Substitutions in a nanobody designed against MazF

The target is the mRNA interferase MazF: MPTFEKGAVVRVPFPYTDRNTRQHRPALVVSNGGVGEDGALVWVVMITSAENRPWQGDIPFNDSFQDAGLPAPSVVRPCKIAAIEARHAERIGDVSPAMLREVESVIRRLLNL

The starting nanobody, numbered sequentially along its chain, is: EVQLVESGGGLVQTGGSLRLSCTASGSISGFEAMGWYRQVPGTQYELVAGITFLGGTNYEDSVKGRFTISRDNAKNTLYLQMNSLKPEDTGMYYCAGYNPRTLFDSWGQGTQVTVSS

Here is the predicted structure of the unmutated complex.
């Protein structure tokens, strides 16, 4: 029964509802522990390559991408949020507390909290 | 869809060497980066070494100076040369490709490395 704390970097199936997909994407856990019935879900925001067209609100890893378990420069994209089954996620790293706070700030603004 | 197959693992004594290979079913030139991850029993996955399209490399601190990542685009193969192996290096080693369009597009099935004292 895998659980993840917010700030974990995970690889997840993509599309996240396709049980036959072999494609995975990195994502950042933003829920604290499991959510939903029996804690079976986690909430994640997308991580994507820094080489892709930037979106407003993207938060770059800059030089810290290696520490997060990512092999290339990347950004967190807080507006692309999803709920996924925790059992399909595999932890590959963590973001710094400072970066997590920055991501949370963007999410709070998007939710008008 | 590019498939990745790891090979070259095995049982080796402390201080020994192994060379892991990751052979792709297609071109690896489309990956922005590739990497080797390991999972030691009872632990999370750990990025051991990465190499970008332009040839920049990065290594986890505990393997610096002992491990060397390289790739051969003509052979569609990624390598990990592991020297001065320690029991702590024991684990399942996975090759991964980082494709900007799909990100972790491929992940191999793994190859076991066991280092005995």

No experiment stands behind the structures or binding outcomes described here; all are predictions.

1. If Y98L is made, the binder is predicted to bind less well than the starting design, which is the initial template. Tyr98, in CDR3, lies against the target's Ser49, Pro71 and Ala72 and hydrogen-bonds to Ser74 and the backbone of Ser49. The leucine variant has no reliable pose. Leucine keeps the hydrophobic character but gives up both the flat ring and the hydroxyl, and either loss could matter.

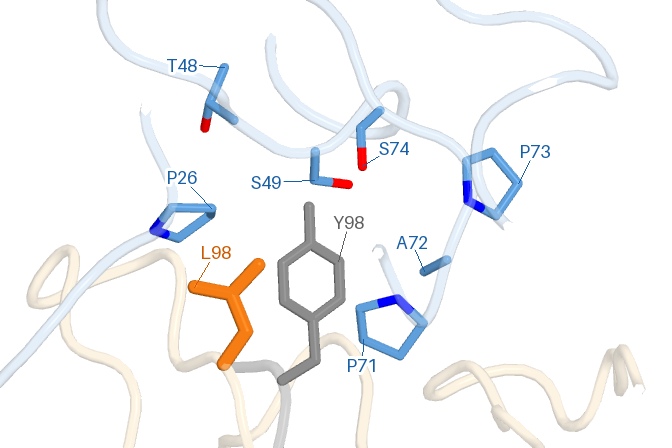
Y98L beside the target's Ser49, Pro71, Ala72 and Ser74, with the old side chain in gray, the new one in orange and target residues in blue. Each close-up shows one of several predicted models, with close polar atoms joined by dashes; some don't hold up in repeat predictions, and the text doesn't count them.

2. In the event of N58E together with Y98E, predicted affinity falls steeply. In the template, Asn58 of CDR2 rests on the target's Gln66, while Tyr98 covers Pro71 and Ala72; neither glutamate can be placed with confidence. A carboxylate on that largely nonpolar patch would probably shed water without compensation, although the effects of the two substitutions cannot be separated.

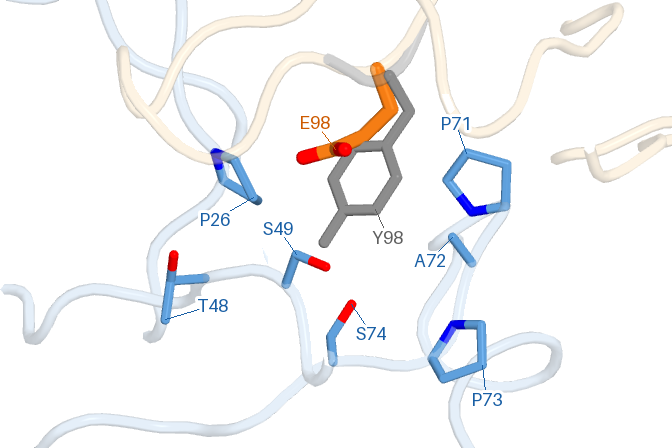
Y98E laid onto the template's pose, near the target's Ser49, Pro71, Ala72 and Ser74.

3. Against the target, the T52S variant is computed to perform far worse than the template. Thr52, in CDR2, only grazes the target's Pro71, and with serine the binding geometry becomes uncertain. So faint a contact does not explain so large a loss. The missing methyl group may help to shape the binder's own surface.

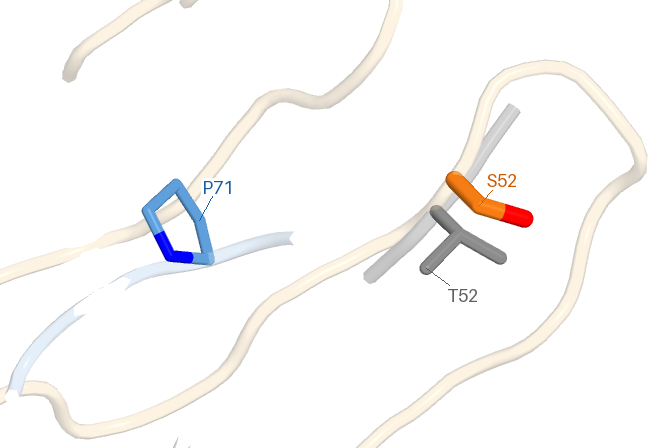
T52S next to the target's Pro71.

4. The predicted consequence of T52D with Y98D is greatly weakened binding. Both original residues touch the target's Pro71, Thr52 lightly and Tyr98 more fully, and no dependable complex emerges once they are replaced. Short, charged side chains are plausibly poor partners for a proline ring. Each position has already proved sensitive alone, so either could be responsible.

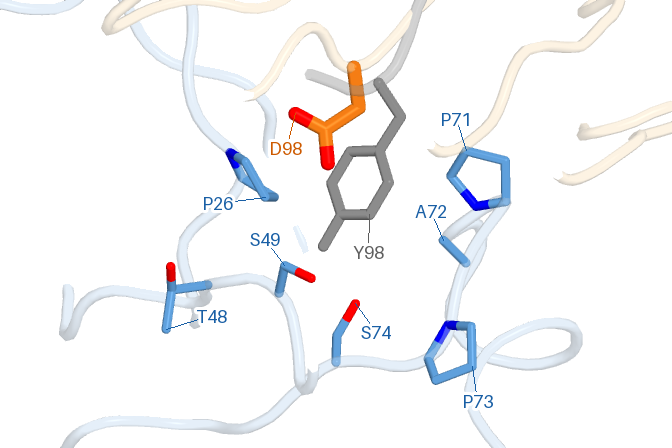
Y98D superposed on the template's pose, near the target's Ser49, Pro71, Ala72 and Ser74.

5. With A33V and L103Q, the binder likely ranks far below the template. Ala33 of CDR1 sits against the target's Pro71 and Ala72, and Leu103 of CDR3 nestles among its Arg25, Pro26, Thr48 and Ser49. The variant's pose is unresolved. Valine may crowd a site that fits a methyl group, or glutamine may bring an unsatisfied amide into nonpolar packing.

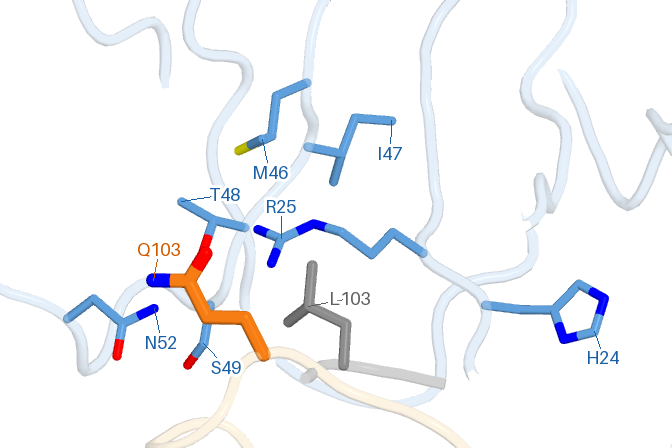
L103Q laid onto the template's pose, among the target's Arg25, Ile47, Thr48 and Ser49.

6. If Y98F and F104L are made together, the binder is predicted to bind better. Phe98 keeps the packing on the target's Ser49, Pro71 and Ala72 without the hydrogen bonds of tyrosine, suggesting that the ring is what counts. Further along CDR3, Phe104 has a main-chain hydrogen bond to the target's His24 and contacts with His24, Pro26, Leu70, Pro71 and Ile92, whereas Leu104 lies against Arg11 instead. The loop appears to settle differently, but the lost contacts do not explain the gain, and neither substitution can be credited alone. This variant becomes the template.

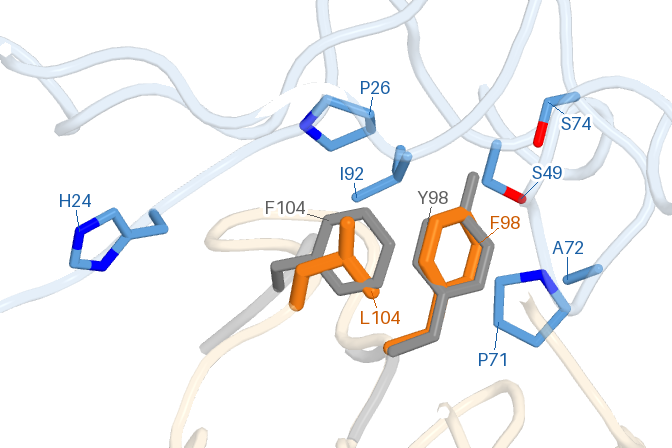
F104L and Y98F with the target's His24, Pro26, Ser49, Pro71, Ala72 and Ile92.

7. In the event of E32D, affinity for the target will probably decrease. Glu32, in CDR1, hydrogen-bonds to the target's Ser49 and touches Glu51 and Ala72, despite sharing the negative charge of Glu51. With aspartate, no trustworthy pose is found. The shorter side chain may lose its reach toward Ser49 and Ala72 while retaining the repulsion.

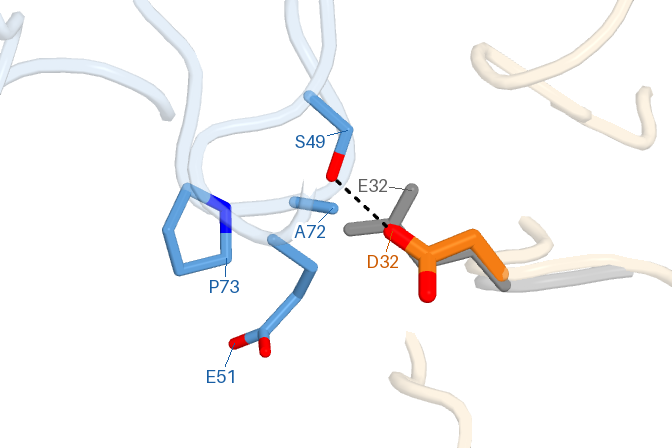
E32D near the target's Ser49, Glu51 and Ala72.

8. Against the target, the F98L variant is predicted to perform worse than the template. Where Phe98 packs against the target's Ser49, Pro71 and Ala72, leucine merely brushes Ser49 and Ala72 and no longer meets Pro71. No hydroxyl is lost this time, so the comparison points to the ring itself. Aromatic faces stack well on proline, an arrangement that a branched aliphatic group cannot reproduce.

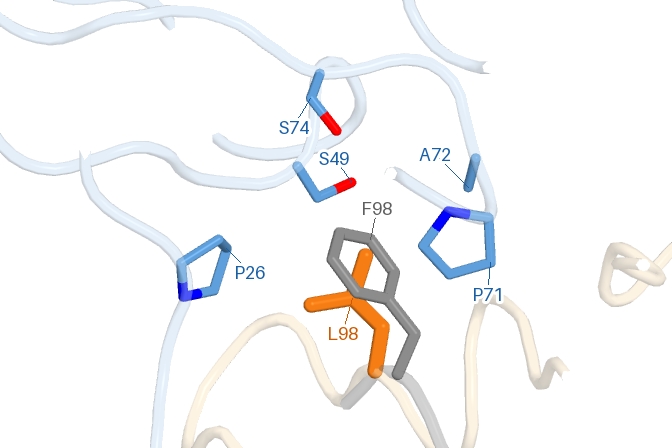
F98L beside the target's Ser49, Pro71 and Ala72.

9. The computed consequence of Y59N with D105E is much weaker binding. In the template, the backbone of Tyr59 in CDR2 hydrogen-bonds to the target's Gln66, and Asp105 in CDR3 touches its Gln23. The variant cannot be positioned reliably. Asparagine could make the same backbone bond and glutamate keeps the charge, so an altered local shape at either site is a possible cause.

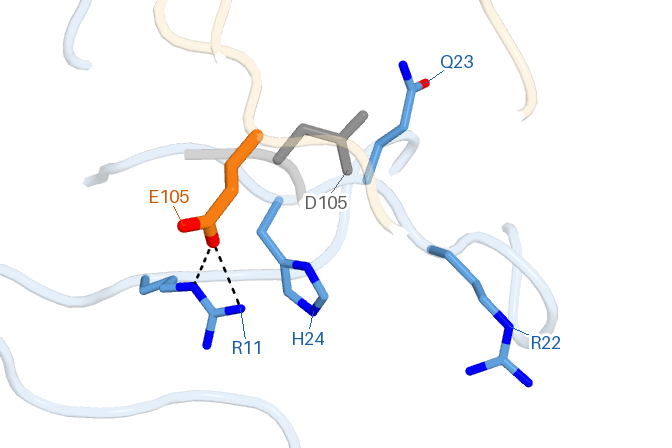
D105E near the target's Arg11, Arg22, Gln23 and His24.

10. With N58Y, the binder likely ranks far above the template. Tyr58 rests on the target's Gln66, as asparagine does, but offers a broader, flatter surface. The other changes occur elsewhere: the binder's framework Tyr45 gains a hydrogen bond to the target's Glu90, and the backbones of Pro100 and Arg101 in CDR3 gain bonds to Ser49 and Thr48, respectively. Meanwhile the binder's Glu32 loses hold of Ser49 and its packing on Glu51, and its Leu47 leaves the target's Leu70. The ring may therefore seat the whole nanobody in a slightly different, more favorable way. This variant is the new template, carrying N58Y, Y98F and F104L.

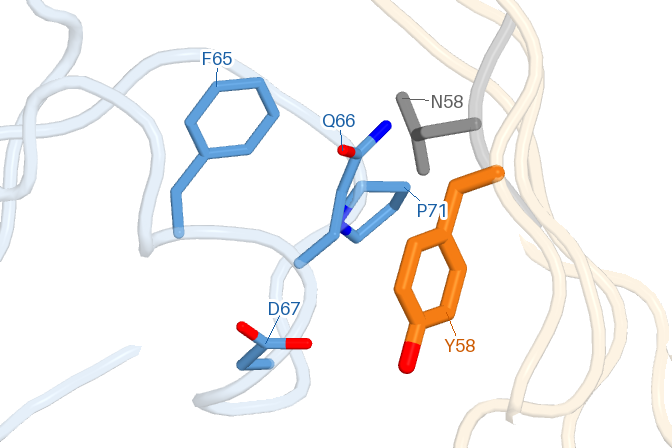
N58Y beside the target's Phe65, Gln66, Asp67 and Pro71.

11. If L104N is made, the binder is expected to bind about equally well. Leu104, which in the present template lies against the target's Phe14 and Gln23, gives way to an asparagine that hydrogen-bonds to Gln23. A polar contact apparently compensates for a nonpolar one, as can happen where a side chain has both kinds of neighbor. The template keeps leucine.

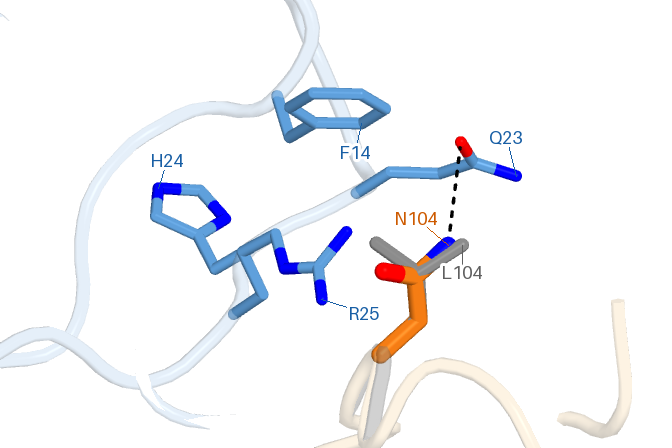
L104N near the target's Phe14, Gln23 and His24.

12. In the event of E32L together with R101L, predicted affinity drops sharply. The binder's Glu32 touches the target's Ala72 and remains close to the like charge of Glu51, while its Arg101 bonds through the backbone to Thr48 and Asn52. No credible pose remains. Any relief of repulsion at position 32 is seemingly outweighed, perhaps because either leucine disturbs a loop or sits poorly in polar surroundings.

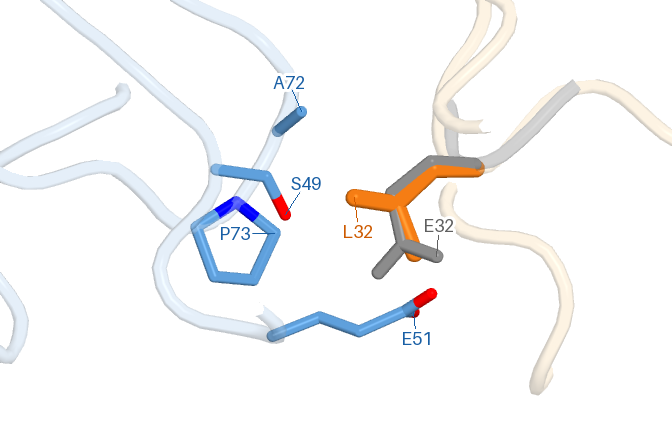
E32L superposed on the template's pose, near the target's Ser49, Glu51 and Ala72.

13. Against the target, the Y58R variant is modelled as far worse than the template. The binder loses the ring that rests on the target's Gln66, and its placement becomes doubtful. Arginine is also large and has a planar end, but it is flexible and charged. The benefit of tyrosine thus seems to come from a rigid, neutral face rather than from bulk alone.

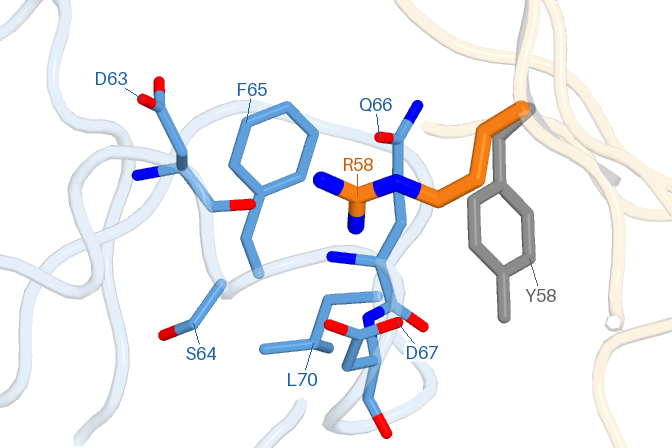
Y58R laid onto the template's pose, near the target's Asp63, Gln66, Asp67 and Leu70.

14. The predicted consequence of T102I is severely weakened binding. Thr102, in CDR3, has a backbone hydrogen bond to the target's Arg25, whereas isoleucine simply leans on Gln23. The neighboring Pro100 loses its backbone bond to the target's Ser49, and Arg101 loses those to Thr48 and Asn52. In return, Pro100 bonds to Asn52 and the binder's Glu32 regains its contacts with Ser49 and Glu51, much as in the starting design. Exchanging a hydroxyl for an ethyl group probably shifts the loop and spoils its main-chain fit.

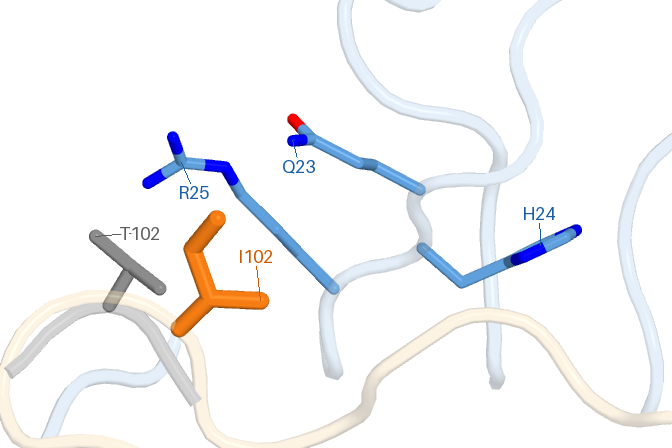
T102I beside the target's Gln23, His24 and Arg25.

15. With F98K, the binder likely ranks well below the template. The contact of Phe98 now centers on the target's Pro71, and the lysine variant has no convincing pose. Lysine supplies a hydrocarbon stem but no ring, and its charged tip has no evident partner on this patch. The result agrees with the preference for an aromatic residue inferred from leucine.

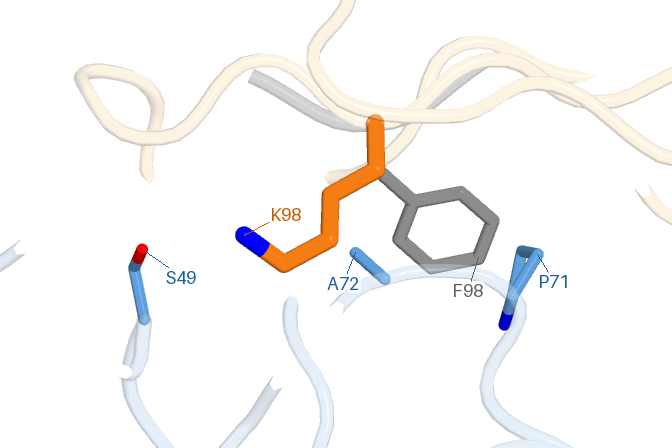
F98K superposed on the template's pose, near the target's Ser49, Pro71 and Ala72.

16. If L103F is made, predicted binding stays about the same. Phenylalanine keeps the contacts of Leu103 with the target's Pro26, Ile47, Thr48 and Ser49 and extends to Ala72 and Ser74. The binder's Phe98 also reaches Pro26, and its Glu32 bonds to Ser49, but the backbone bonds from Pro100 to Ser49 and from Arg101 to Thr48 disappear. Added packing appears to offset lost hydrogen bonding, and leucine stays in the template.

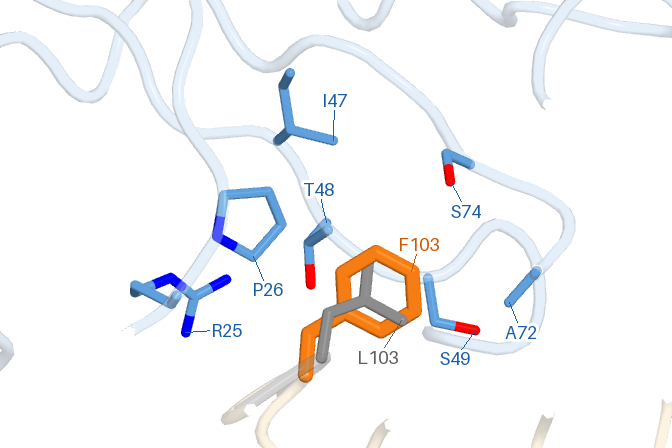
L103F among the target's Pro26, Ile47, Thr48, Ser49, Ala72 and Ser74.

17. In the event of Y58K together with F98L, affinity will probably decrease greatly. The binder gives up the rings that meet the target's Gln66 and Pro71, and its pose can no longer be assigned with confidence. Leucine at 98 and a positive charge at 58 have each been unfavorable in earlier variants, so both may contribute.

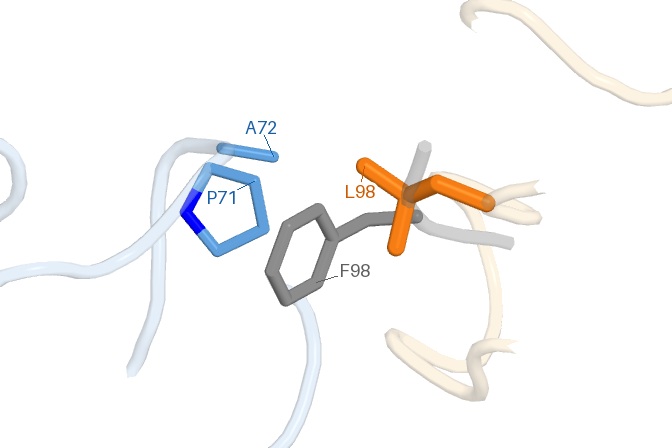
F98L beside the target's Pro71 and Ala72.

The best design overall is variant 10, with N58Y, Y98F and F104L. It is predicted to bind far better than the starting nanobody, and its interface is modelled with confidence.

Its sequence is: EVQLVESGGGLVQTGGSLRLSCTASGSISGFEAMGWYRQVPGTQYELVAGITFLGGTYYEDSVKGRFTISRDNAKNTLYLQMNSLKPEDTGMYYCAGFNPRTLLDSWGQGTQVTVSS

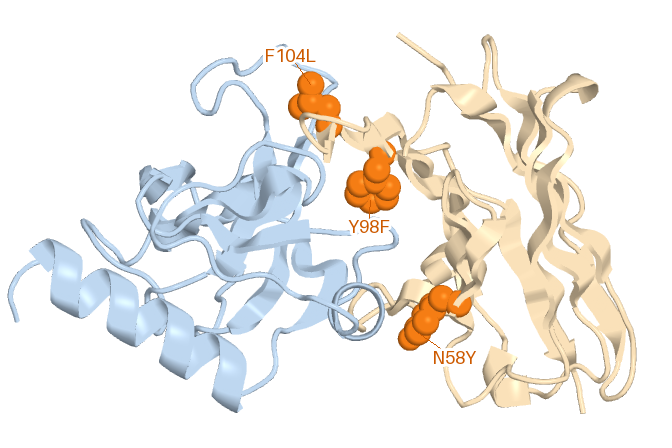
The final complex, with the target in pale blue, the binder in pale orange and the side chains that differ from the start as orange spheres.

For this face of MazF, the predictions favor aromatic rings at two binder positions: tyrosine at 58 against the target's Gln66, the clearest single gain, and phenylalanine at 98 against its Pro71. They also favor retaining Glu32, Ala33 and Thr52 around the target's Pro71 and Ala72, although the evidence for Ala33 comes only from a paired substitution.

In CDR3, the favored arrangement lets the backbone of residues 100 to 102 hydrogen-bond to the target's Arg25, Thr48, Ser49 and Asn52, with threonine at 102. Position 103 suits a hydrophobic side chain, leucine or phenylalanine, against the target's Pro26 and Ile47 to Ser49, while 104 accepts leucine or asparagine. The binder's Asp105 forms a salt bridge with the target's Arg11 and a main-chain bond with His24. The framework, never varied here, completes the modelled interface: Tyr37 and Leu47 meet the target's Gly69, Gln44 meets Arg91, Tyr45 meets Glu90 and Ile92, and Trp107 meets Arg11 and Ile92.

The predictions disfavor charged residues at 58 or 98, leucine at 98, isoleucine at 102, and even the conservative shortening of Glu32 to aspartate or Thr52 to serine.